# A minibinder for an Aequorivita sorting domain protein

The target was the secretion system C-terminal sorting domain-containing protein from Aequorivita.

Target sequence: MADLAGVNDNALANFSLSPNPASGRVNINTTVAGEKHVVVYDVLGKQVINTTVAGNELNISSLKAGVYMVSVTQNKVSATKKLIVQ

Starting binder sequence: SNLFKGFTDEDVVEMVEEMKKQGHSKKDIRRFLKNLKALVRKAIKEHPDEREKLEKIEKAIDKLLEELS

In silico complex, binder last:
Amino acid sequence: MADLAGVNDNALANFSLSPNPASGRVNINTTVAGEKHVVVYDVLGKQVINTTVAGNELNISSLKAGVYMVSVTQNKVSATKKLIVQ
Amino acid sequence: SNLFKGFTDEDVVEMVEEMKKQGHSKKDIRRFLKNLKALVRKAIKEHPDEREKLEKIEKAIDKLLEELS
Repeated sequence: MADLAGVNDNALANFSLSPNPASGRVNINTTVAGEKHVVVYDVLGKQVINTTVAGNELNISSLKAGVYMVSVTQNKVSATKKLIVQ
Repeated sequence: SNLFKGFTDEDVVEMVEEMKKQGHSKKDIRRFLKNLKALVRKAIKEHPDEREKLEKIEKAIDKLLEELS
């Protein structure tokens, strides 16, 4: 069971990234359809992507191979997953 | 908001393993872990209701730092 972050309406309870590892693009899978605010951090904590996606696809072609943290906010609920870029 | 919502102690281990595969030095990995620990400790202070989960992440970081020293 995913996090129950303070309310029964956890839009990000089943949030996942696929594929992982990824290159070029990654799908952001959430329970609730709609716009998502996405921030990607590198291992030094620098924001390397800060964007809003209307669908599920995030363009990661700008990212060098490495390890990242992807923070997604949807409907005031936030969650973070690791992303491995090849 | 809690930056570590949905993030686990296993994620830290996997991130370090991937950094090693990508050729990062022990110094790089130690820097990553120290930075991550600082963020986790801030999250514990700001989100005491999430403390138990966040402390699992901190313990994993500490174990990895000890292994690298």

Every structure and every effect on binding described here was computed, not measured.

## Binder helices 1 and 2

The first variant carried p.Glu18Asn in helix 1 of the binder, where the glutamate had rested against target Val67 and Ile84. Adding this mutation was predicted to weaken binding, so the starting design remained the incumbent, the best design so far. The variant could not be placed reliably on the target. Asparagine is one methylene shorter than glutamate and uncharged, so lost reach or lost charge may have mattered.

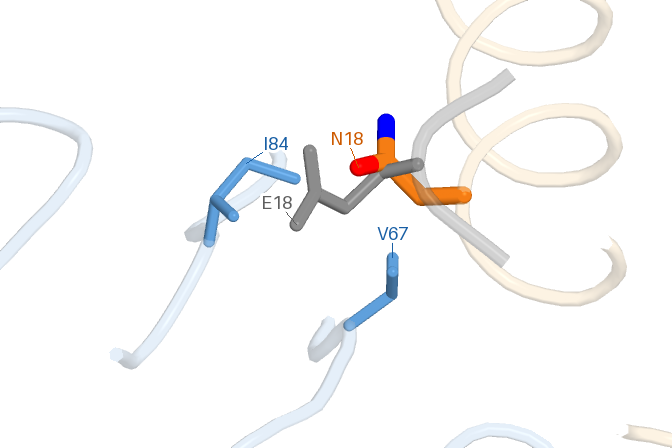
Binder mutation p.Glu18Asn, with the old side chain in gray, the new one in orange, and target Val67 and Ile84 in blue. Here and below, any dashes link polar atoms that lie close in one sampled model; the discussion ignores those that don't recur across predictions.

In p.Phe32Ile/p.Lys53Tyr, the binder gave up a helix 2 ring that touched target Val43 and a helix 3 lysine with no lasting target contact. This variant showed reduced binding in the prediction. Binder Ile32 still met target Val43, while binder Phe7 gained target Lys82 and binder Asn35 gained target Leu44. However, binder Glu18 and Gln22 lost target Val67 and Gly66, respectively. The smaller, branched side chain may have changed how the helices sat, although neither mutation was tested alone.

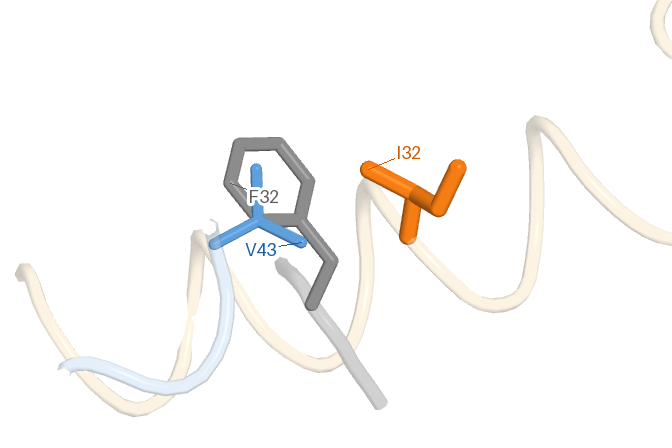
Binder mutation p.Phe32Ile beside target Val43.

The mutation p.Glu17Arg reversed a charge on helix 1, at a position with no regular partner on the target. Predicted affinity turned out about the same, and the incumbent stayed. The arginine found no steady partner either, which probably explained why the reversal mattered so little.

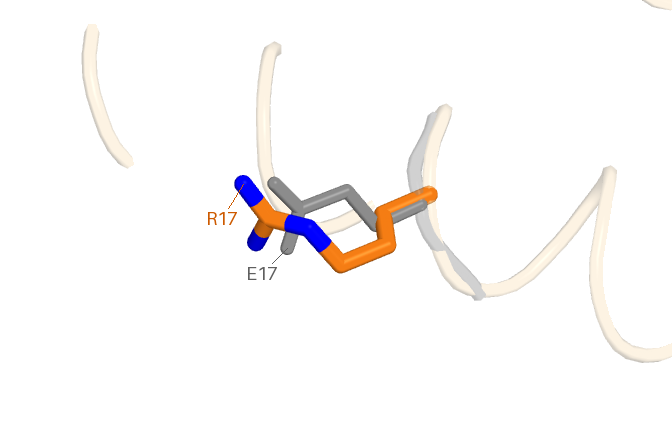
Binder mutation p.Glu17Arg, with no target residue near enough to draw.

## The N-terminal loop and helix 2

The variant p.Leu3Ala/p.Arg31Gln/p.Phe32Leu altered two regions. In the binder's N-terminal loop, Leu3 had lain against target Tyr41 and Met69, with its backbone hydrogen-bonded to target Thr80. In helix 2, Arg31 had touched target Leu44, and Phe32 had touched target Val43. Together the mutations were expected to make binding much weaker, and no dependable bound arrangement emerged. Trimming all three side chains plausibly removed too much nonpolar surface, but their separate effects could not be told apart.

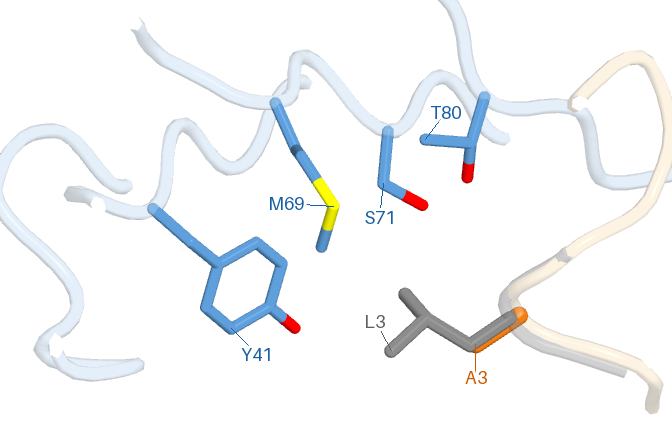
Binder mutation p.Leu3Ala, laid onto the earlier design's pose, with target Tyr41, Met69, Ser71 and Thr80.

Next came p.Ser1Tyr/p.Gly6Gln/p.Lys53His. In the binder's loop, Ser1 had only grazed target Ser78, and Gly6 had brushed target Thr80 and Lys81. Binder Lys53 had no steady contact. The variant showed reduced predicted binding. Binder Tyr1 and His53 added nothing new, but Gln6 reached target Phe15, Ala79 and Lys81, and hydrogen-bonded to that lysine and to the backbone of target Leu12. The binder shifted, and its Lys5 lost a backbone-to-backbone hydrogen bond with target Thr80. The new contacts may have come at the cost of a more valuable main-chain pairing.

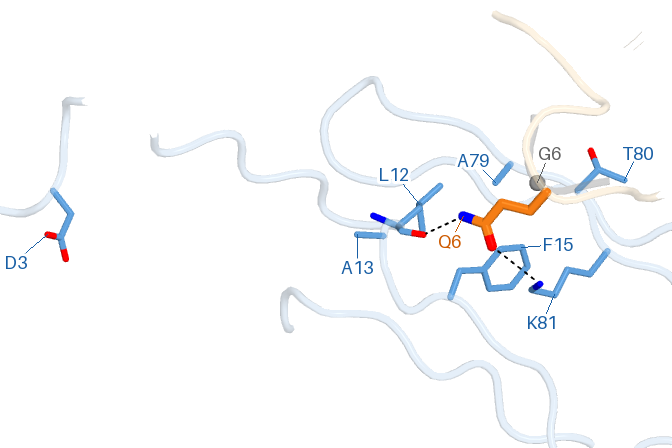
Binder mutation p.Gly6Gln among target Leu12, Phe15, Ala79, Thr80 and Lys81.

## From helix 1 into helix 2

The variant p.Gln22Val/p.Phe32Tyr changed binder Gln22, which met target Gly66 from the end of helix 1, and binder Phe32, the partner of target Val43. Computed affinity turned out lower. Binder Tyr32 kept the ring's contact, but Val22 had no steady partner, and binder Asp11 stopped packing against target Lys82. Valine was probably too short to reach and is also a poor helix former, though a cost from the tyrosine hydroxyl could not be excluded.

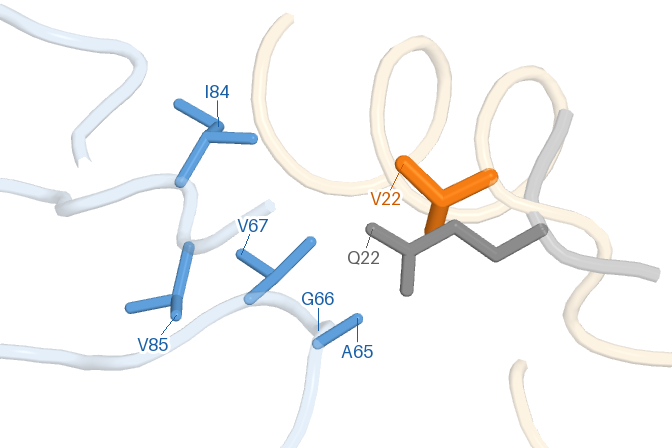
Binder mutation p.Gln22Val near target Ala65, Gly66, Val67, Ile84 and Val85.

In p.Ser1Tyr/p.Glu14Phe/p.Gln22Arg, the binder residues replaced were Ser1, lightly touching target Ser78; Glu14 of helix 1, packed against target Lys82 and salt-bridged to it; and Gln22, against target Gly66. Adding these mutations was predicted to make binding weaker. Binder Tyr1 now lay against target Asn10 and Val77, binder Arg22 still reached target Gly66, and binder Phe14 touched target Lys82 and Ile84. A phenyl ring cannot form a salt bridge, and the extra packing may not have repaid that loss.

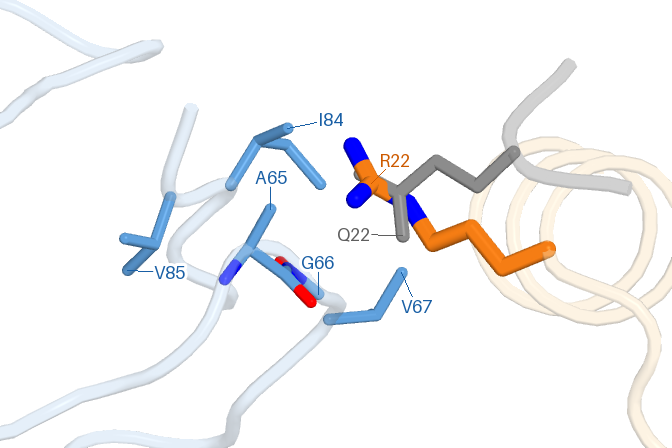
Binder mutation p.Gln22Arg near target Ala65, Gly66, Val67, Ile84 and Val85.

The single mutation p.Glu14Lys put a positive charge in place of that same acidic partner of target Lys82. The variant showed reduced binding in the model. Binder Lys14 still touched the target lysine, and binder Met15 gained target Met69, but the salt bridge was gone. With like charges now side by side, the result suggested that contact alone was not enough and that this position needed an acid.

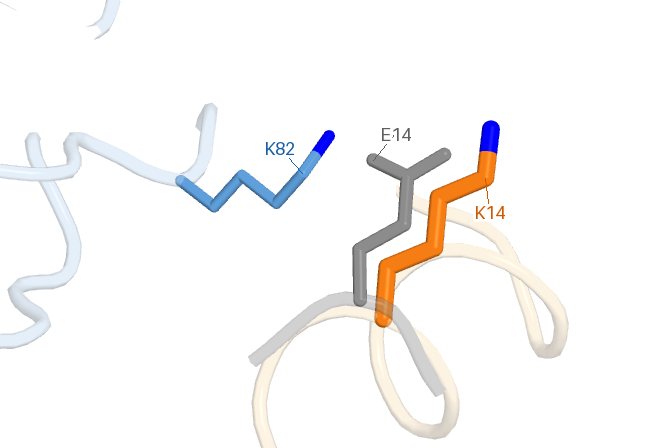
Binder mutation p.Glu14Lys beside target Lys82.

The mutation p.His24Tyr fell in the binder's loop between helices 1 and 2, where histidine had made no consistent contact with the target. Predicted affinity turned out higher, and this variant became the incumbent. Binder Tyr24 settled against target Val43 and Gly66 and hydrogen-bonded to the backbone of target Val67. Elsewhere, binder Met15 gained target Met69, while binder Asp11 lost its packing against target Lys82. Tyrosine probably suited the site because its ring could cover nonpolar surface while its hydroxyl reached a main-chain group beyond the range of histidine.

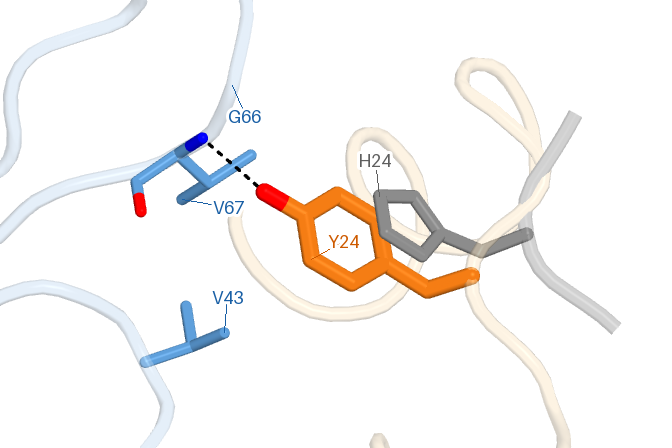
Binder mutation p.His24Tyr with target Val43, Gly66 and Val67.

With Tyr24 carried forward in the binder, p.Phe32Lys replaced the helix 2 ring that leaned on target Val43. Adding it was predicted to make binding far weaker, and the variant had no well-defined position on the target. The likely cause was the exchange of a broad hydrophobic surface for a flexible, charged chain that is costly to shield from water. This isolated change agreed with the earlier losses in variants carrying isoleucine, leucine or tyrosine there.

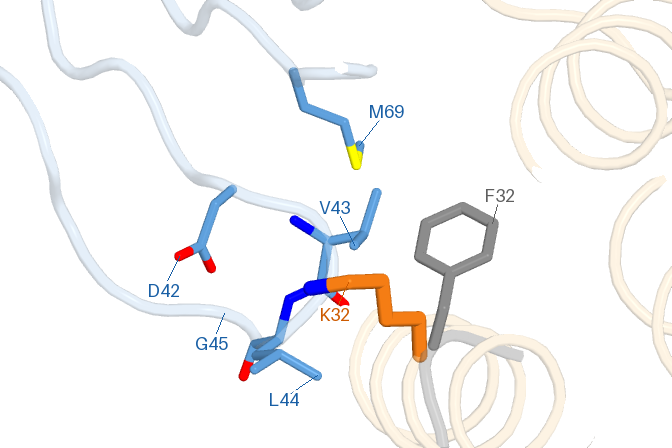
Binder mutation p.Phe32Lys, laid onto the earlier design's pose, with target Asp42, Val43, Leu44, Gly45 and Met69.

## Along the target's strands

The variant p.Ser1Ile/p.Phe7Asn/p.Asn35Glu involved the N-terminal loop and helix 2. In the incumbent, binder Ser1 hydrogen-bonded to the backbone of target Ser78, binder Phe7 covered target Met69 and Thr80, and binder Asn35 skimmed target Leu44. The variant showed greatly reduced predicted binding, and its placement was too uncertain to assign contacts. Putting a small polar amide where a ring had covered methionine was a plausible cause, but the other mutations could have contributed.

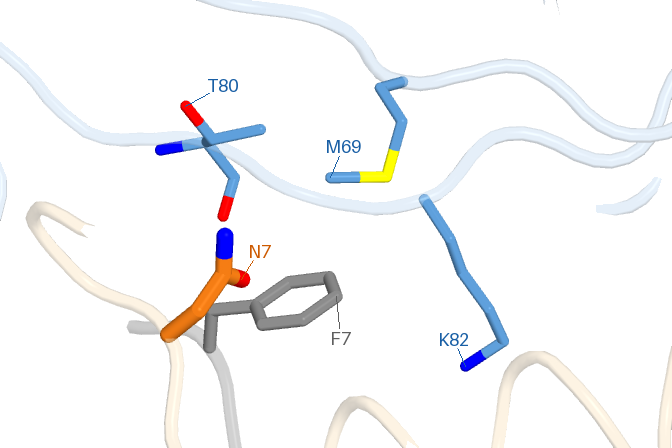
Binder mutation p.Phe7Asn with target Met69, Thr80 and Lys82.

The combination p.Lys5Ala/p.Glu14Asp/p.Gln22Met came next. Binder Lys5 had touched target Ala79 and paired its backbone with that of target Thr80. Binder Glu14 had packed and formed a salt bridge with target Lys82, and binder Gln22 had touched target Gly66 and hydrogen-bonded to its backbone. Modelled affinity turned out higher, and all three mutations joined Tyr24 in the incumbent.

Binder Ala5 preserved the lysine's interactions, suggesting that a long side chain was unnecessary there. Binder Asp14 kept the salt bridge, and Met22 gave up the hydrogen bond but spread across target Ala65 and Gly66. A long, unbranched nonpolar chain may have fitted that surface well, although no single mutation could be credited.

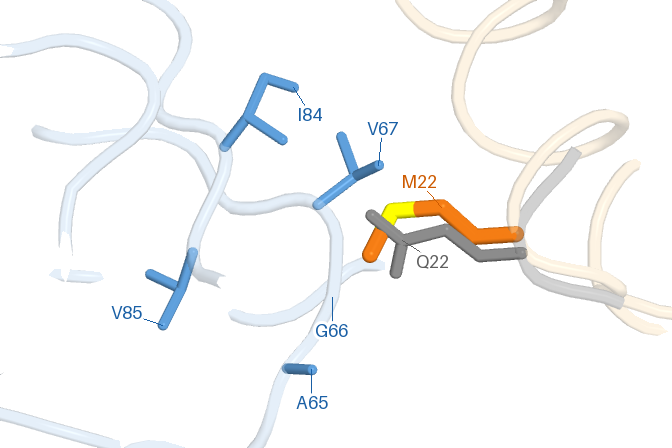
Binder mutation p.Gln22Met near target Ala65, Gly66, Val67, Ile84 and Val85.

In p.Gly6Pro/p.Glu18Lys, the binder's loop glycine had made a backbone hydrogen bond to target Lys81, and its helix 1 glutamate had rested on target Ile84. Adding the pair was expected to weaken binding. Binder Lys18 still touched target Ile84, and binder Pro6 took over target Ala79 from binder Ala5. The backbone pairing with target Thr80 moved from binder Ala5 to Leu3, which also met target Ser78. Proline restricts the backbone and lacks an amide hydrogen, so it may have pushed the loop out of register, though the charge reversal remained another possible cause.

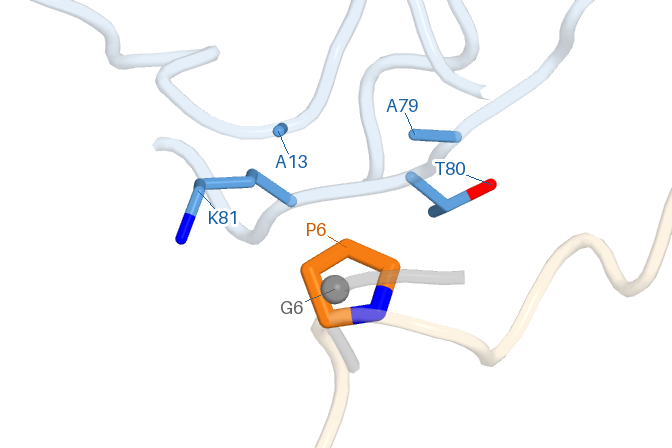
Binder mutation p.Gly6Pro with target Ala13, Ala79, Thr80 and Lys81.

The variant p.Phe7Lys/p.Glu18Trp replaced the binder's ring over target Met69 and Thr80 and its glutamate against target Ile84. It showed sharply reduced binding in the prediction. Binder Lys7 hydrogen-bonded to the backbone of target Thr80 without reproducing the ring's packing, and binder Trp18 lay against target Lys82 and Ile84. The binder moved: its Ser1 left target Val77, its Leu3 lost a backbone hydrogen bond to target Thr80, and its Ala5 left target Ala79. The phenylalanine had probably anchored the loop, although the bulky tryptophan could also have displaced the binder.

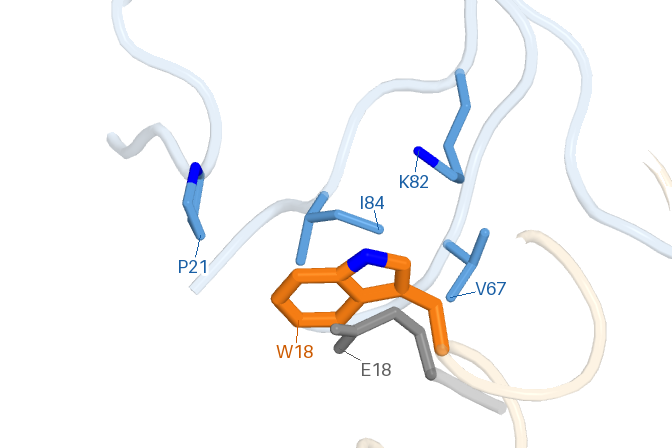
Binder mutation p.Glu18Trp with target Pro21, Val67, Lys82 and Ile84.

The mutations p.Leu3Trp/p.Met19Phe/p.Met22Thr affected binder Leu3, whose backbone bonded to target Thr80, and two helix 1 methionines. Binder Met19 had nestled against target Val43 and Val67, and binder Met22 against target Ala65 and Gly66. Predicted affinity turned out far lower, with no trustworthy complex to explain why. The rigid aromatic groups may have crowded the interface, and threonine, like valine before it, may have been too short at binder position 22.

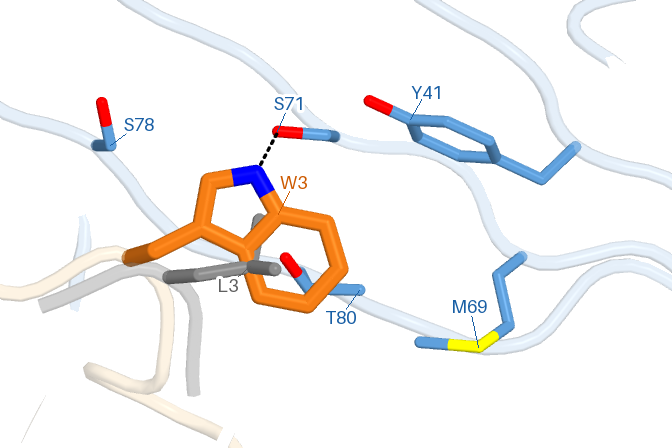
Binder mutation p.Leu3Trp with target Tyr41, Met69, Ser71, Ser78 and Thr80.

The variant p.Leu3Pro/p.Phe4Leu changed neighbors in the binder's loop: Leu3, with its backbone hydrogen bond to target Thr80, and Phe4, in glancing contact with target Met69. It showed improved predicted binding and became the incumbent. Binder Pro3 kept the hydrogen bond, and binder Leu4 only brushed target Met69 and Thr80, so the contacts did not explain the gain. Proline might have stiffened the loop in a suitable shape, but its effect was not separated from that of the leucine.

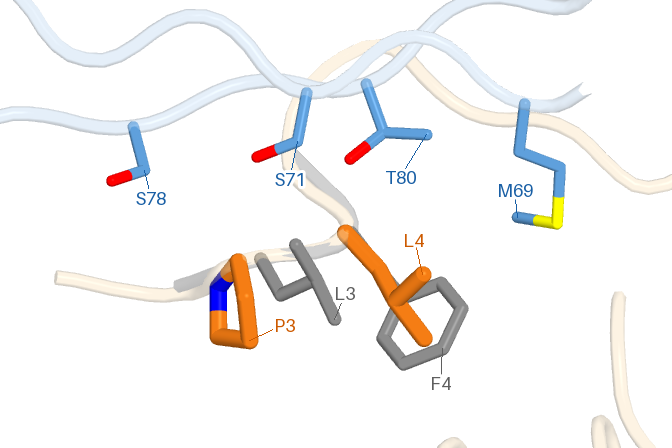
Binder mutations p.Leu3Pro/p.Phe4Leu with target Met69, Ser71, Ser78 and Thr80.

## The whole interface

The best design overall carried p.Leu3Pro/p.Phe4Leu/p.Lys5Ala/p.Glu14Asp/p.Gln22Met/p.His24Tyr. It was predicted to bind far better than the starting design, and its interface was modelled with confidence.

Final binder sequence: SNPLAGFTDEDVVDMVEEMKKMGYSKKDIRRFLKNLKALVRKAIKEHPDEREKLEKIEKAIDKLLEELS

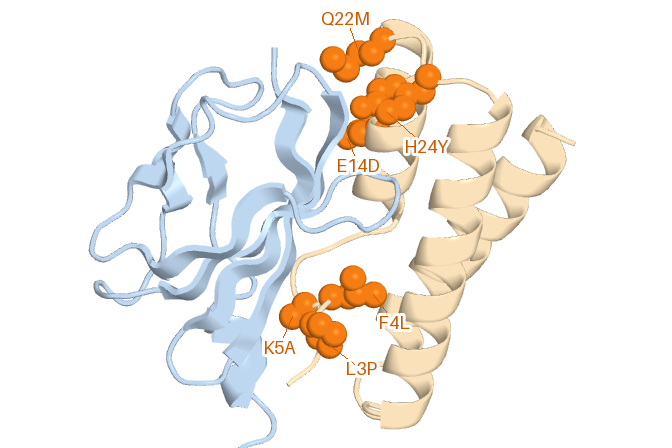
The final complex, with the target in pale blue, the binder in pale orange, and side chains that differ from the start as orange spheres.

The predictions favored a binder whose N-terminal loop ran along the target strand from Val77 to Lys81, held largely by backbone hydrogen bonds. In that binder loop, proline suited position 3, alanine sufficed at 5, glycine was best retained at 6, and Phe7 covered target Met69.

On helix 1, they favored acids at binder positions 11 and 14 facing target Lys82, with binder Glu18 kept against target Ile84. Binder Met15, Met19 and Met22 supplied flexible nonpolar cover across target Val43, Ala65, Gly66, Val67 and Met69. The clearest single gain came from binder Tyr24, which combined ring packing with a hydrogen bond to the backbone of target Val67. From helix 2, binder Arg31, Phe32 and Leu36 met target Leu44, Val43 and Met69, respectively.

Single mutations argued against lysine at binder positions 14 and 32 and asparagine at 18. With less certainty, since the mutations came in groups, the predictions also disfavored polar replacements for binder Phe7, short branched residues at 22, and changes at 6 that disturbed the loop's backbone pairing with target Thr80.